The surface this nanobody covers on its target, a YokU family protein from Bacillaceae, is made of several strands, one side of a helix and some neighboring loops. It mixes aromatic and aliphatic side chains with many acidic ones.

The target sequence: MQCKWCNSVNAFDSLEPAYWELPDGTRAVEMKDVPSIKCPDCDMVYIEEDMIEKIETHLMLINTKNLGATFTFKEFMDQPTLLKKNYFALNENS

The starting nanobody: QVQLVESGGGLVQAGGSLRLSCAVSGRTFSKLVIGWFRQAPGKEREFVATIRVASGVRLYADSVKGRFTISRDTAKNMVFLQMNSLKIEDTALYYCAVNLSGGVLVIGPDKGYDYWGQGTQVTVSS

Predicted complex (target, then binder):
């Protein structure tokens, strides 16, 4: 695929760690294996905006108490999403 | 168009701590991605940490993970680098930089960042 910073067409999908602050501001978490892009020709590694927005949206929709301080992207995305009513009830009890 | 001013550098003993600050002006702070880089004498400038100001999402170089924490204060238009458990090899000129793309987090070479500060020196002694 094409690198965002150089003319390389050799950029490829990679898995990288990243850190997020939970929406309630109580703690930061490490997410492993985040879908990212790596360019072998200029050594850039980056996470696309759409992926960041996807992760941030999912963080608002799940009960993060089932996740420890460290988890994979797959474990994160496998969390069941909450109905709007259930989401508010869980935040109220935490 | 963006101005970045680093501060907080100094001399510290190994195992000690410092907090660096980066004051940012010239653009809407909440739309920025800010990174910290460092350059030791005779070495290339290397990535340290980055934060997307809007969301607080962060990335770290492996060499500083667990020891350094990047953060921001949106009321003051500032980004910080808390450096703990400092080692002699952390000695470098530390730069903050901004990536104007707004939504992309970048680990790697400095060419992913558009504007740079003048740097603040951190010296770790044994």
């Amino acid at each position: 695929m094409q690198c965002k910073w150089c003319n390389s067409v050799n950029a490829f999908d990679s898995l990288e760690p990243a850190y997020w602050e939970l929406p309630d501001g109580t703690r930061a978490v490490e997410m492993k294996d985040v879908p990212s892009i790596k360019c072998p020709d200029c050594d850039m590694v980056y996470i696309e905006e759409d992926m960041i927005e996807k992760i941030e949206t999912h963080l608002m929709l799940i009960n993060t108490k089932n996740l420890g301080a460290t988890f994979t992207f797959k474990e994160f995305m496998d969390q069941p999403t909450l109905l709007k009513k259930n989401y508010f009830a869980l935040n109220e009890n935490s | 168009q963006v101005q970045l001013v680093e501060s907080g550098g100094g001399l510290v003993q190994a195992g000690g701590s410092l907090r660096l600050s980066c004051a940012v002006s010239g653009r809407t702070f909440s739309k920025l991605v800010i990174g910290w880089f460092r350059q030791a004498p005779g070495k290339e400038r290397e990535f340290v940490a980055t934060i997307r100001v809007a969301s607080g999402v962060r990335l770290y170089a492996d060499s500083v993970k667990g020891r350094f924490t990047i953060s921001r204060d949106t009321a003051k238009n500032m980004v910080f680098l808390q450096m703990n458990s400092l080692k002699i090899e952390d000695t470098a000129l530390y730069y903050c930089a901004v990536n104007l793309s707004g939504g992309v987090l970048v680990i790697g070479p400095d060419k992913g960042y558009d504007y740079w500060g003048q740097g603040t020196q951190v010296t770790v002694s044994s």

Residues are numbered sequentially along each chain, not by an antibody scheme. All structures and binding outcomes here are computed predictions, and none has been tested by experiment. Each trial modifies the current lead, initially the starting nanobody, which has no reliably predicted position on the target.

## Trial 1: Val57

The binder's Val57, in CDR2, changes to Arg; the valine has no dependable contacts. The variant looks like a worse binder than the current lead in the prediction. Its placement is also uncertain, so no contact explains the decline.

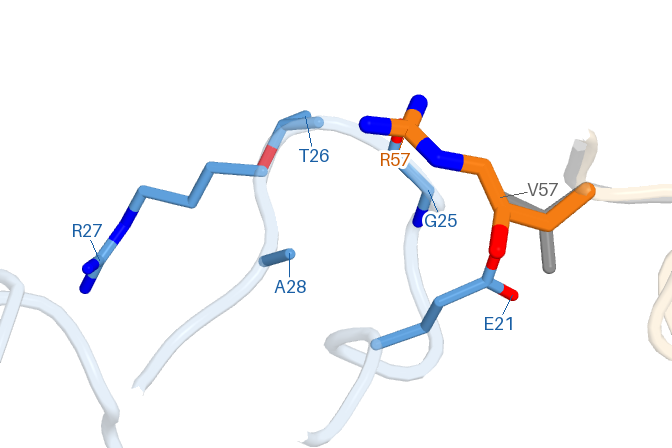
Val57 to Arg near the target's Glu21 and Arg27, with the old binder overlaid on the new pose, the old side chain gray, the new one orange and target residues blue. Throughout, dashed lines are the polar contacts of just the one model drawn; the description keeps to bonds found in a majority of the models.

## Trial 2: Arg58

Next door, Arg58, with no known partner, becomes Ile. Relative to the current lead, this is predicted to bind worse. The model again fails to settle on a pose, leaving the cause open.

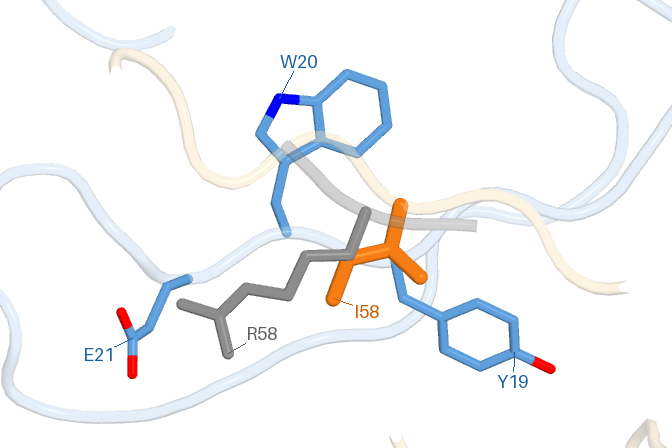
Arg58 to Ile, with the target's Tyr19, Trp20 and Glu21.

## Trial 3: Val57 and Arg58

Val57 to Ile and Arg58 to Tyr replace two residues without established contacts. With both, the binder is predicted to grip about as well as before, so neither is kept.

A pose does emerge. Ile57 rests against the target's Glu56, while Tyr58 lies along the target's Tyr19, Trp20 and Glu21, pairing backbones with the first and hydrogen bonding to the backbone of the second. A plausible pose evidently need not mean better predicted binding.

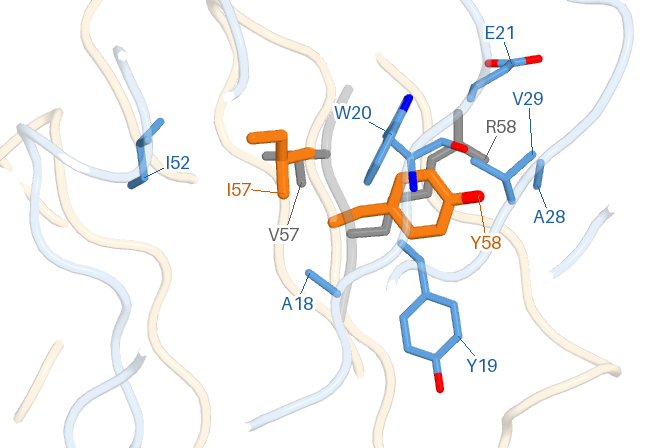
Val57 to Ile and Arg58 to Tyr, with the target's Tyr19, Trp20, Glu21 and Ile52.

## Trial 4: Arg52

Arg52 to Gln removes a CDR2 charge whose partners are so far undefined. On this prediction, binding would be no different. Gln52 touches Ile52 of the target helix, apparently too little to matter.

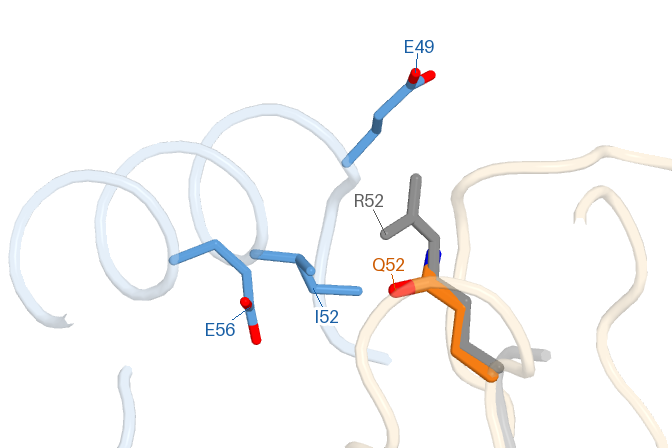
Arg52 to Gln, with the target's Glu49, Ile52 and Glu56.

## Trial 5: Val57

Val57 to Ile now comes alone, still with no contacts to compare against. The predicted effect is neutral. Ile57 meets the target's Trp20, a reasonable hydrophobic pairing, but the extra carbon seems to add little.

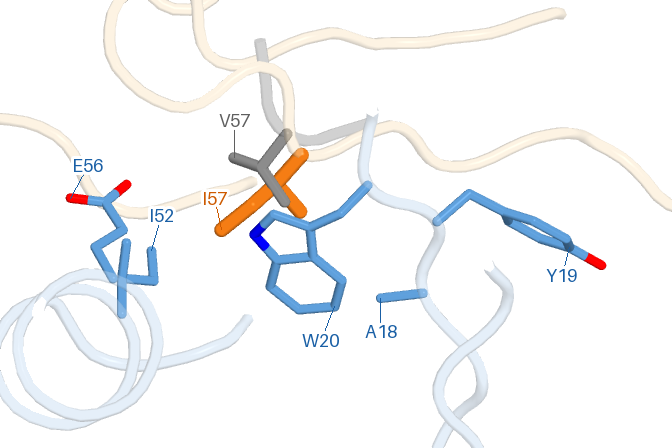
Val57 to Ile, with the target's Trp20, Ile52 and Glu56.

## Trial 6: Val106

In CDR3, Val106, which has no assigned partner, changes to Arg. The modelled variant looks like a weaker binder than the current lead. It has no trustworthy pose from which to read a reason.

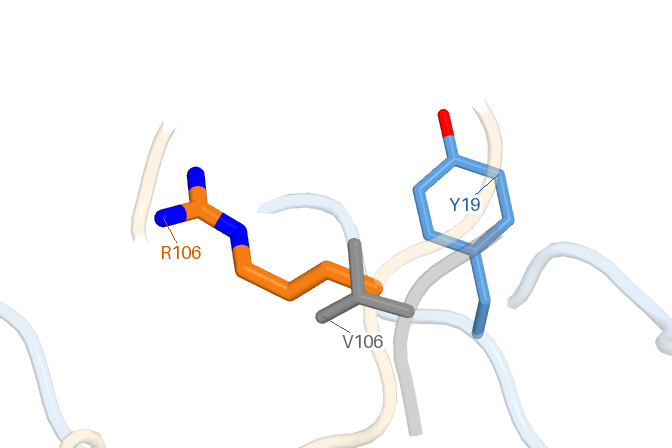
Val106 to Arg near the target's Tyr19, with the old binder overlaid on the new pose.

## Trial 7: Pro109 and Gly112

Pro109 to Ala and Gly112 to Ile alter two CDR3 residues with unknown contacts. Relative to the current lead, the pair is expected to bind worse. Proline and glycine often shape loops, which may matter here, but placement stays unresolved and neither substitution can be singled out.

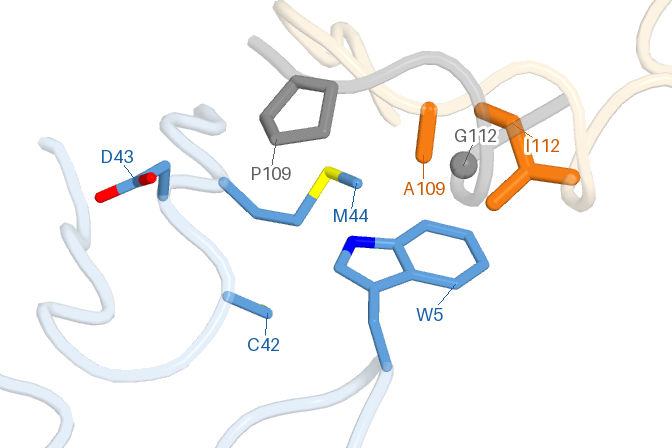
Pro109 to Ala and Gly112 to Ile, with the target's Trp5, Cys42, Asp43 and Met44.

## Trial 8: Leu59 and Val106

Leu59 to Trp and Val106 to Tyr put aromatics in CDR2 and CDR3, at sites with no firm contacts yet. With them, the predicted grip is about the same.

Trp59 lies against the target's Glu16, Val45 and Ile47 and hydrogen bonds to its Pro17 backbone. Tyr106 meets the target's Trp5, Met44 and Tyr46. The contacts do not explain the lack of gain.

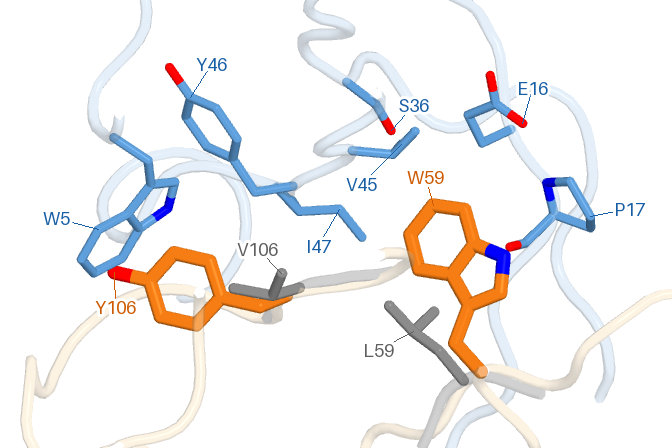
Leu59 to Trp and Val106 to Tyr, with the target's Trp5, Pro17, Val45, Tyr46 and Ile47.

## Trial 9: Leu59 and Gly112

Leu59 to Met is combined with Gly112 to Asp, neither original having a defined partner. On this prediction, binding would be essentially unchanged. The variant's position remains uncertain too.

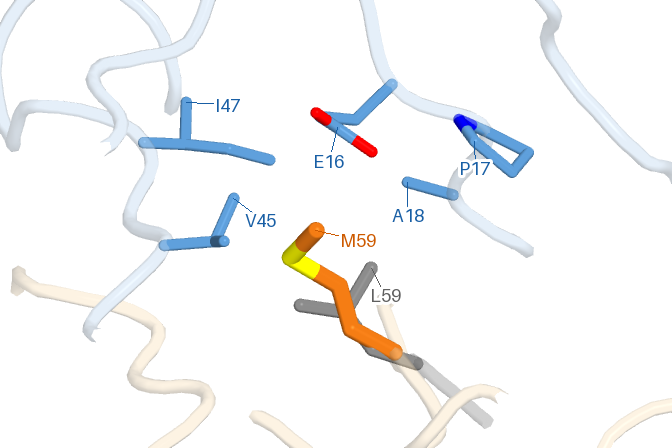
Leu59 to Met, with the target's Ala18, Val45 and Ile47.

## Trial 10: Arg58

Arg58 to Tyr is tried alone on the still unplaced starting design. Its computed effect on binding is neutral. Without Ile57 alongside, no reliable pose appears.

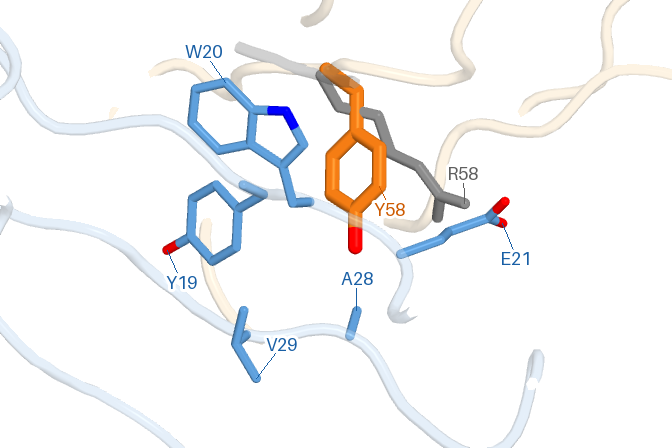
Arg58 to Tyr, with the target's Tyr19, Trp20 and Glu21.

## Trial 11: Val104

Val104 to Asp puts a negative charge in CDR3, where the valine has no settled contacts. The variant looks like a better binder in the prediction and becomes the current lead.

Asp104 forms a salt bridge with the target's Lys4, hydrogen bonds to its Glu49 backbone and packs against its Tyr46 and Glu48. These directional interactions, unavailable to a valine side chain, probably fix the loop in place. Even an acidic surface can have room for a well-placed carboxylate.

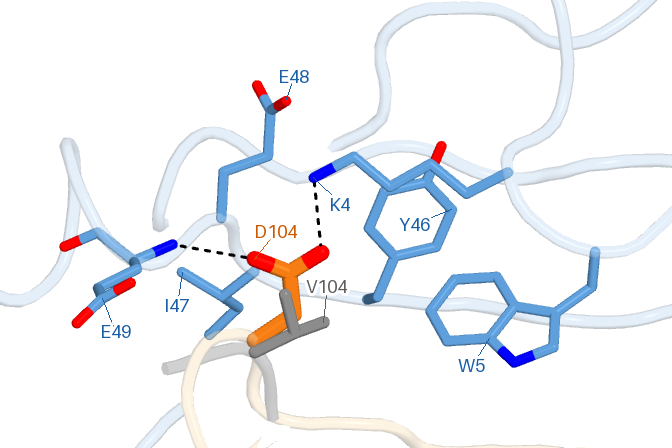
Val104 to Asp, with the target's Lys4, Tyr46, Glu48 and Glu49.

## Trial 12: Arg58

Arg58 changes to Phe. In the current lead, the arginine pairs backbones with the target's Tyr19, leans on that residue and makes a salt bridge to the target's Glu21. Relative to that design, Phe58 is predicted to bind better, and it is kept.

The salt bridge goes, but the Tyr19 contacts remain and the ring reaches the target's Ala28. New backbone hydrogen bonds join binder Gly56 to target Glu21 and binder Gly108 to target Val45. A flat hydrophobic ring may seat CDR2 against this strand better than flexible arginine does.

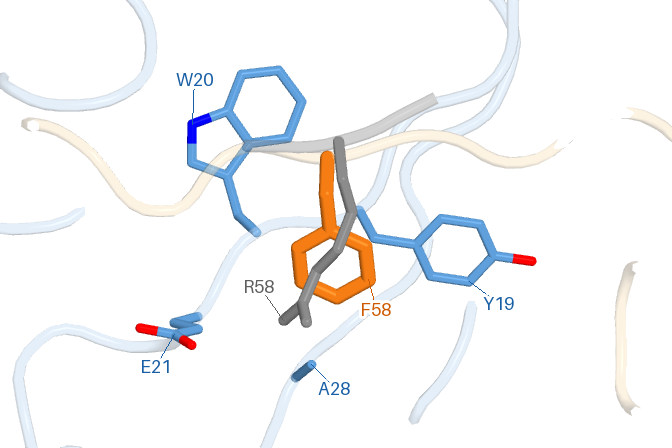
Arg58 to Phe, with the target's Tyr19, Trp20, Glu21 and Ala28.

## Trial 13: Ala54 and Val106

Ala54 to Arg comes with Val106 to Arg. The alanine has no consistent contact, and the valine touches the target's Trp5. With both arginines, the binder is predicted to grip better, and both carry forward.

Arg106 spreads across the target's Trp5, Met44 and Tyr46, where its long chain and flat charged tip suit the aromatic rings. Arg54 only grazes the target's Glu53, though it may complement the acidic helix. Credit cannot be divided. Arg106 alone fared worse in trial 6, so any benefit probably depends on the other substitutions.

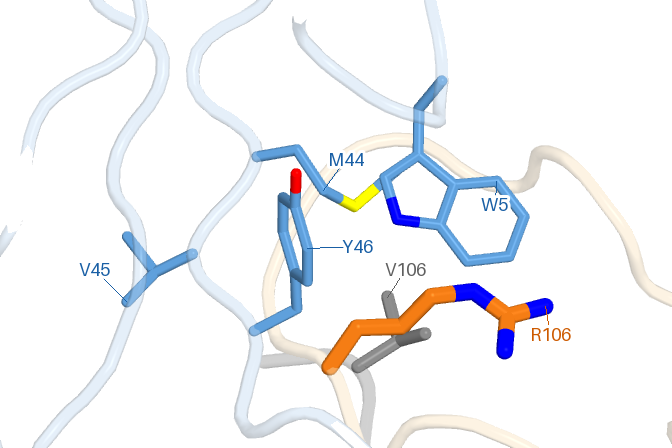
Val106 to Arg, with the target's Trp5, Met44 and Tyr46.

## Trial 14: Ser55 and Gly56

Ser55 to Ile and Gly56 to Tyr enlarge two CDR2 residues. The serine hydrogen bonds to the target's Glu56, and the glycine pairs backbones with its Glu21. On this prediction, binding would be far weaker.

Ile55 packs against the target's Ile52 and Glu56 but cannot replace the hydrogen bond. Tyr56 keeps the backbone pairing and rests on Glu21. The lost hydroxyl, strain from replacing glycine, or both could be responsible.

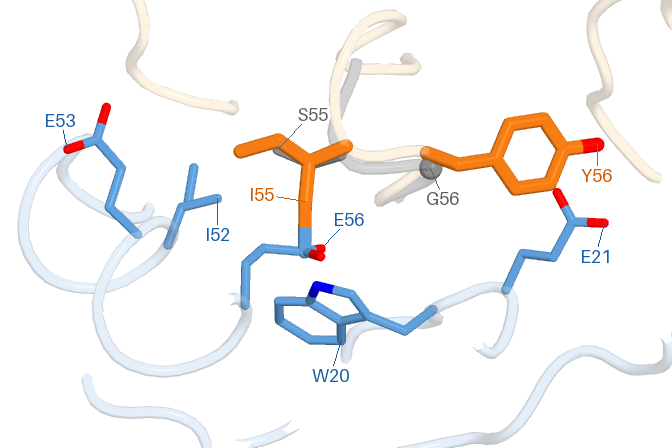
Ser55 to Ile and Gly56 to Tyr, with the target's Glu21, Ile52 and Glu56.

## Trial 15: Leu105 and Ile107

Leu105 to Ile and Ile107 to Met change residues whose backbones hydrogen bond to the target's Ile47 and Val45, respectively. The predicted effect is favorable, and the pair joins the current lead.

Both backbone pairings survive. Ile105 now also packs against the target's Ile47 and Ile52, Met107 against its Val45, and binder Pro109 reaches its Asp43. Together, the substitutions seem to add a closer hydrophobic fit to an existing strand pairing.

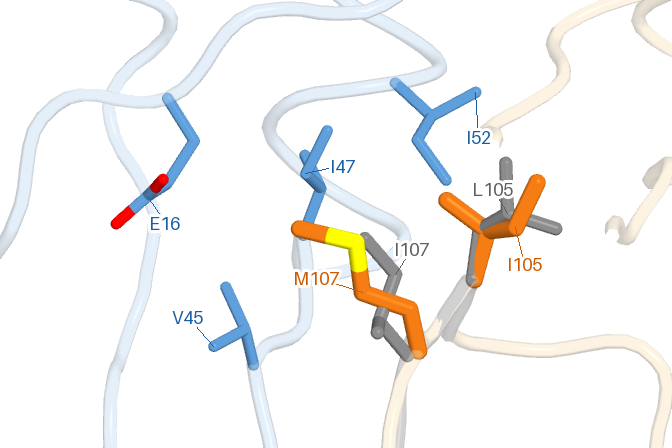
Leu105 to Ile and Ile107 to Met, with the target's Val45, Ile47 and Ile52.

## Trial 16: Gly56 and Phe58

Gly56 to Trp accompanies Phe58 to Val. The glycine pairs with the target's Glu21 backbone; the phenylalanine pairs with its Tyr19 and covers Tyr19, Trp20 and Ala28. The modelled variant looks like a worse binder than the current lead.

The backbone pairings hold, and Trp56 adds contacts with the target's Glu21, Pro23 and Glu56, but Val58 loses the ring's packing. That loss, or bulk at position 56, may outweigh the additions.

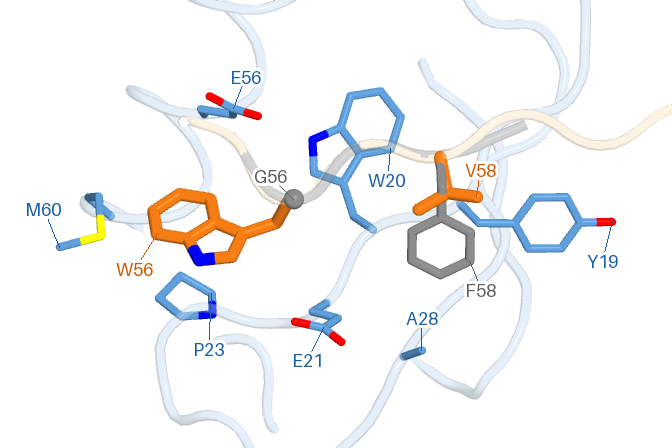
Gly56 to Trp and Phe58 to Val, with the target's Tyr19, Trp20, Glu21, Pro23 and Glu56.

## Trial 17: Leu59

Leu59, which rests on the target's Ala18, becomes Arg. Relative to the current lead, this is expected to bind far worse.

Arg59 still touches Ala18, but binder Ser55 loses its hydrogen bond to target Glu56, and binder Met107 and Pro109 lose their packing on target Val45 and Asp43. A charge in this largely hydrophobic spot probably unsettles both loops. Uncharged Trp and Met were tolerated earlier, albeit in paired substitutions on the starting design.

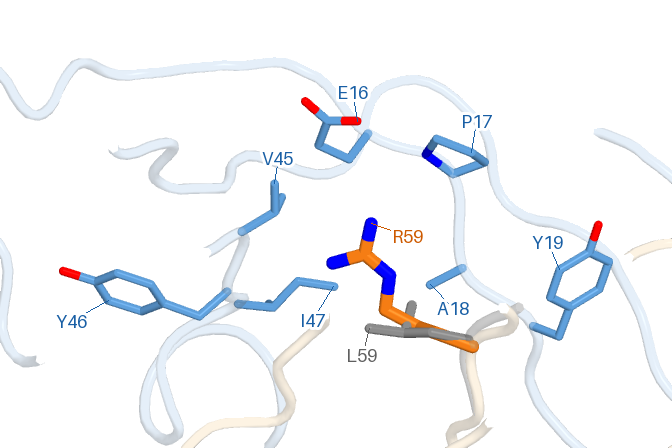
Leu59 to Arg, with the target's Ala18, Val45 and Ile47.

## Trial 18: Phe58 and Lys111

Phe58 to Arg is paired with Lys111 to Phe. Phe58 covers the target's Tyr19, Trp20 and Ala28, while Lys111 in CDR3 only brushes its Trp5, Cys6, Cys42 and Met44. With this pair, the predicted grip is about the same, and the current lead stays.

Arg58 keeps only its backbone pairing, and binder Gly56 loses its bond to target Glu21. Phe111 packs against the target's Trp5, Cys42 and Met44, so a gain in one loop may offset a loss in the other.

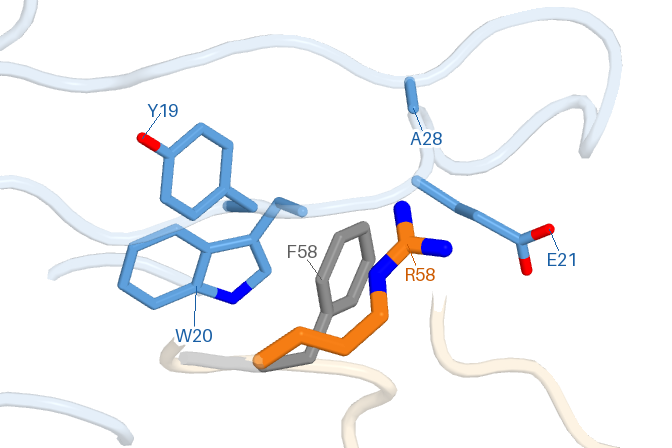
Phe58 to Arg, with the target's Tyr19, Trp20, Glu21 and Ala28.

## Trial 19: Arg106 and Met107

Arg106 changes to Lys and Met107 to Pro. The arginine lies across the target's Trp5, Met44 and Tyr46, and the methionine packs and pairs backbones with its Val45. On this prediction, binding would be much weaker.

The variant has no dependable pose. Proline lacks a backbone NH and likely disrupts the strand pairing, though lysine's missing flat tip could also contribute.

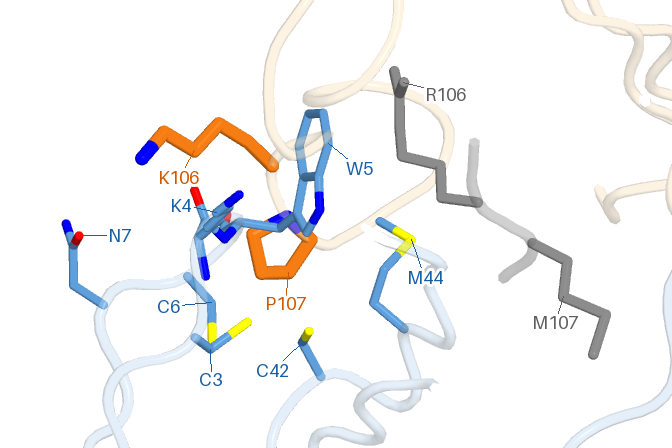
Arg106 to Lys and Met107 to Pro, overlaid on the earlier pose near the target's Trp5, Cys42 and Met44.

## What this target wants

The best design comes from trial 15 and carries Arg54, Phe58, Asp104, Ile105, Arg106 and Met107. It has a confidently modelled interface and is predicted to bind far better than the start.

Its sequence: QVQLVESGGGLVQAGGSLRLSCAVSGRTFSKLVIGWFRQAPGKEREFVATIRVRSGVFLYADSVKGRFTISRDTAKNMVFLQMNSLKIEDTALYYCAVNLSGGDIRMGPDKGYDYWGQGTQVTVSS

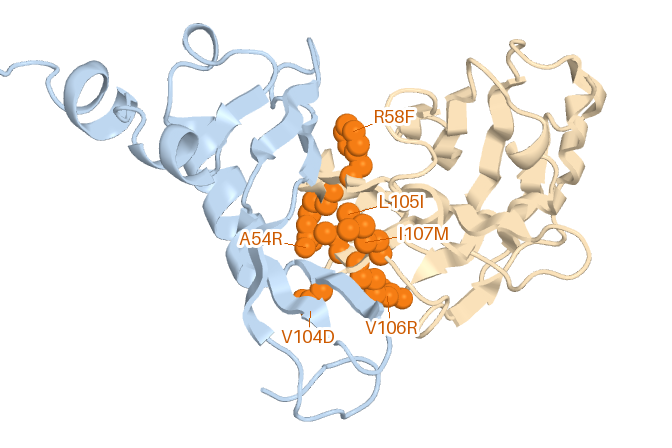
The final complex, with the target pale blue, the binder pale orange and side chains that differ from the start as orange spheres.

The predictions favor a binder that pairs backbones with two target strands: CDR2 positions 56 and 58 with the target's Glu21 and Tyr19, and CDR3 positions 105 and 107 with its Ile47 and Val45. Hydrophobic side chains reinforce this, with Phe at 58, Val or Ile at 57, Leu at 59, and Ile and Met at 105 and 107. In this setting, Arg suits position 106, over the target's Trp5, Met44 and Tyr46.

The favored polar residues have specific partners. Binder Asp104 meets target Lys4, and binder Ser55 meets target Glu56. In the final model, binder Arg52 and Arg54 form salt bridges with target Glu49, Arg52 also reaches target Glu56, and framework Arg72 pairs with target Glu21.

The predictions argue against Arg at 57 or 59 and, with less certainty because those substitutions mostly came in pairs, against bulk at 55 and 56, branched aliphatic residues at 58 and proline at 107.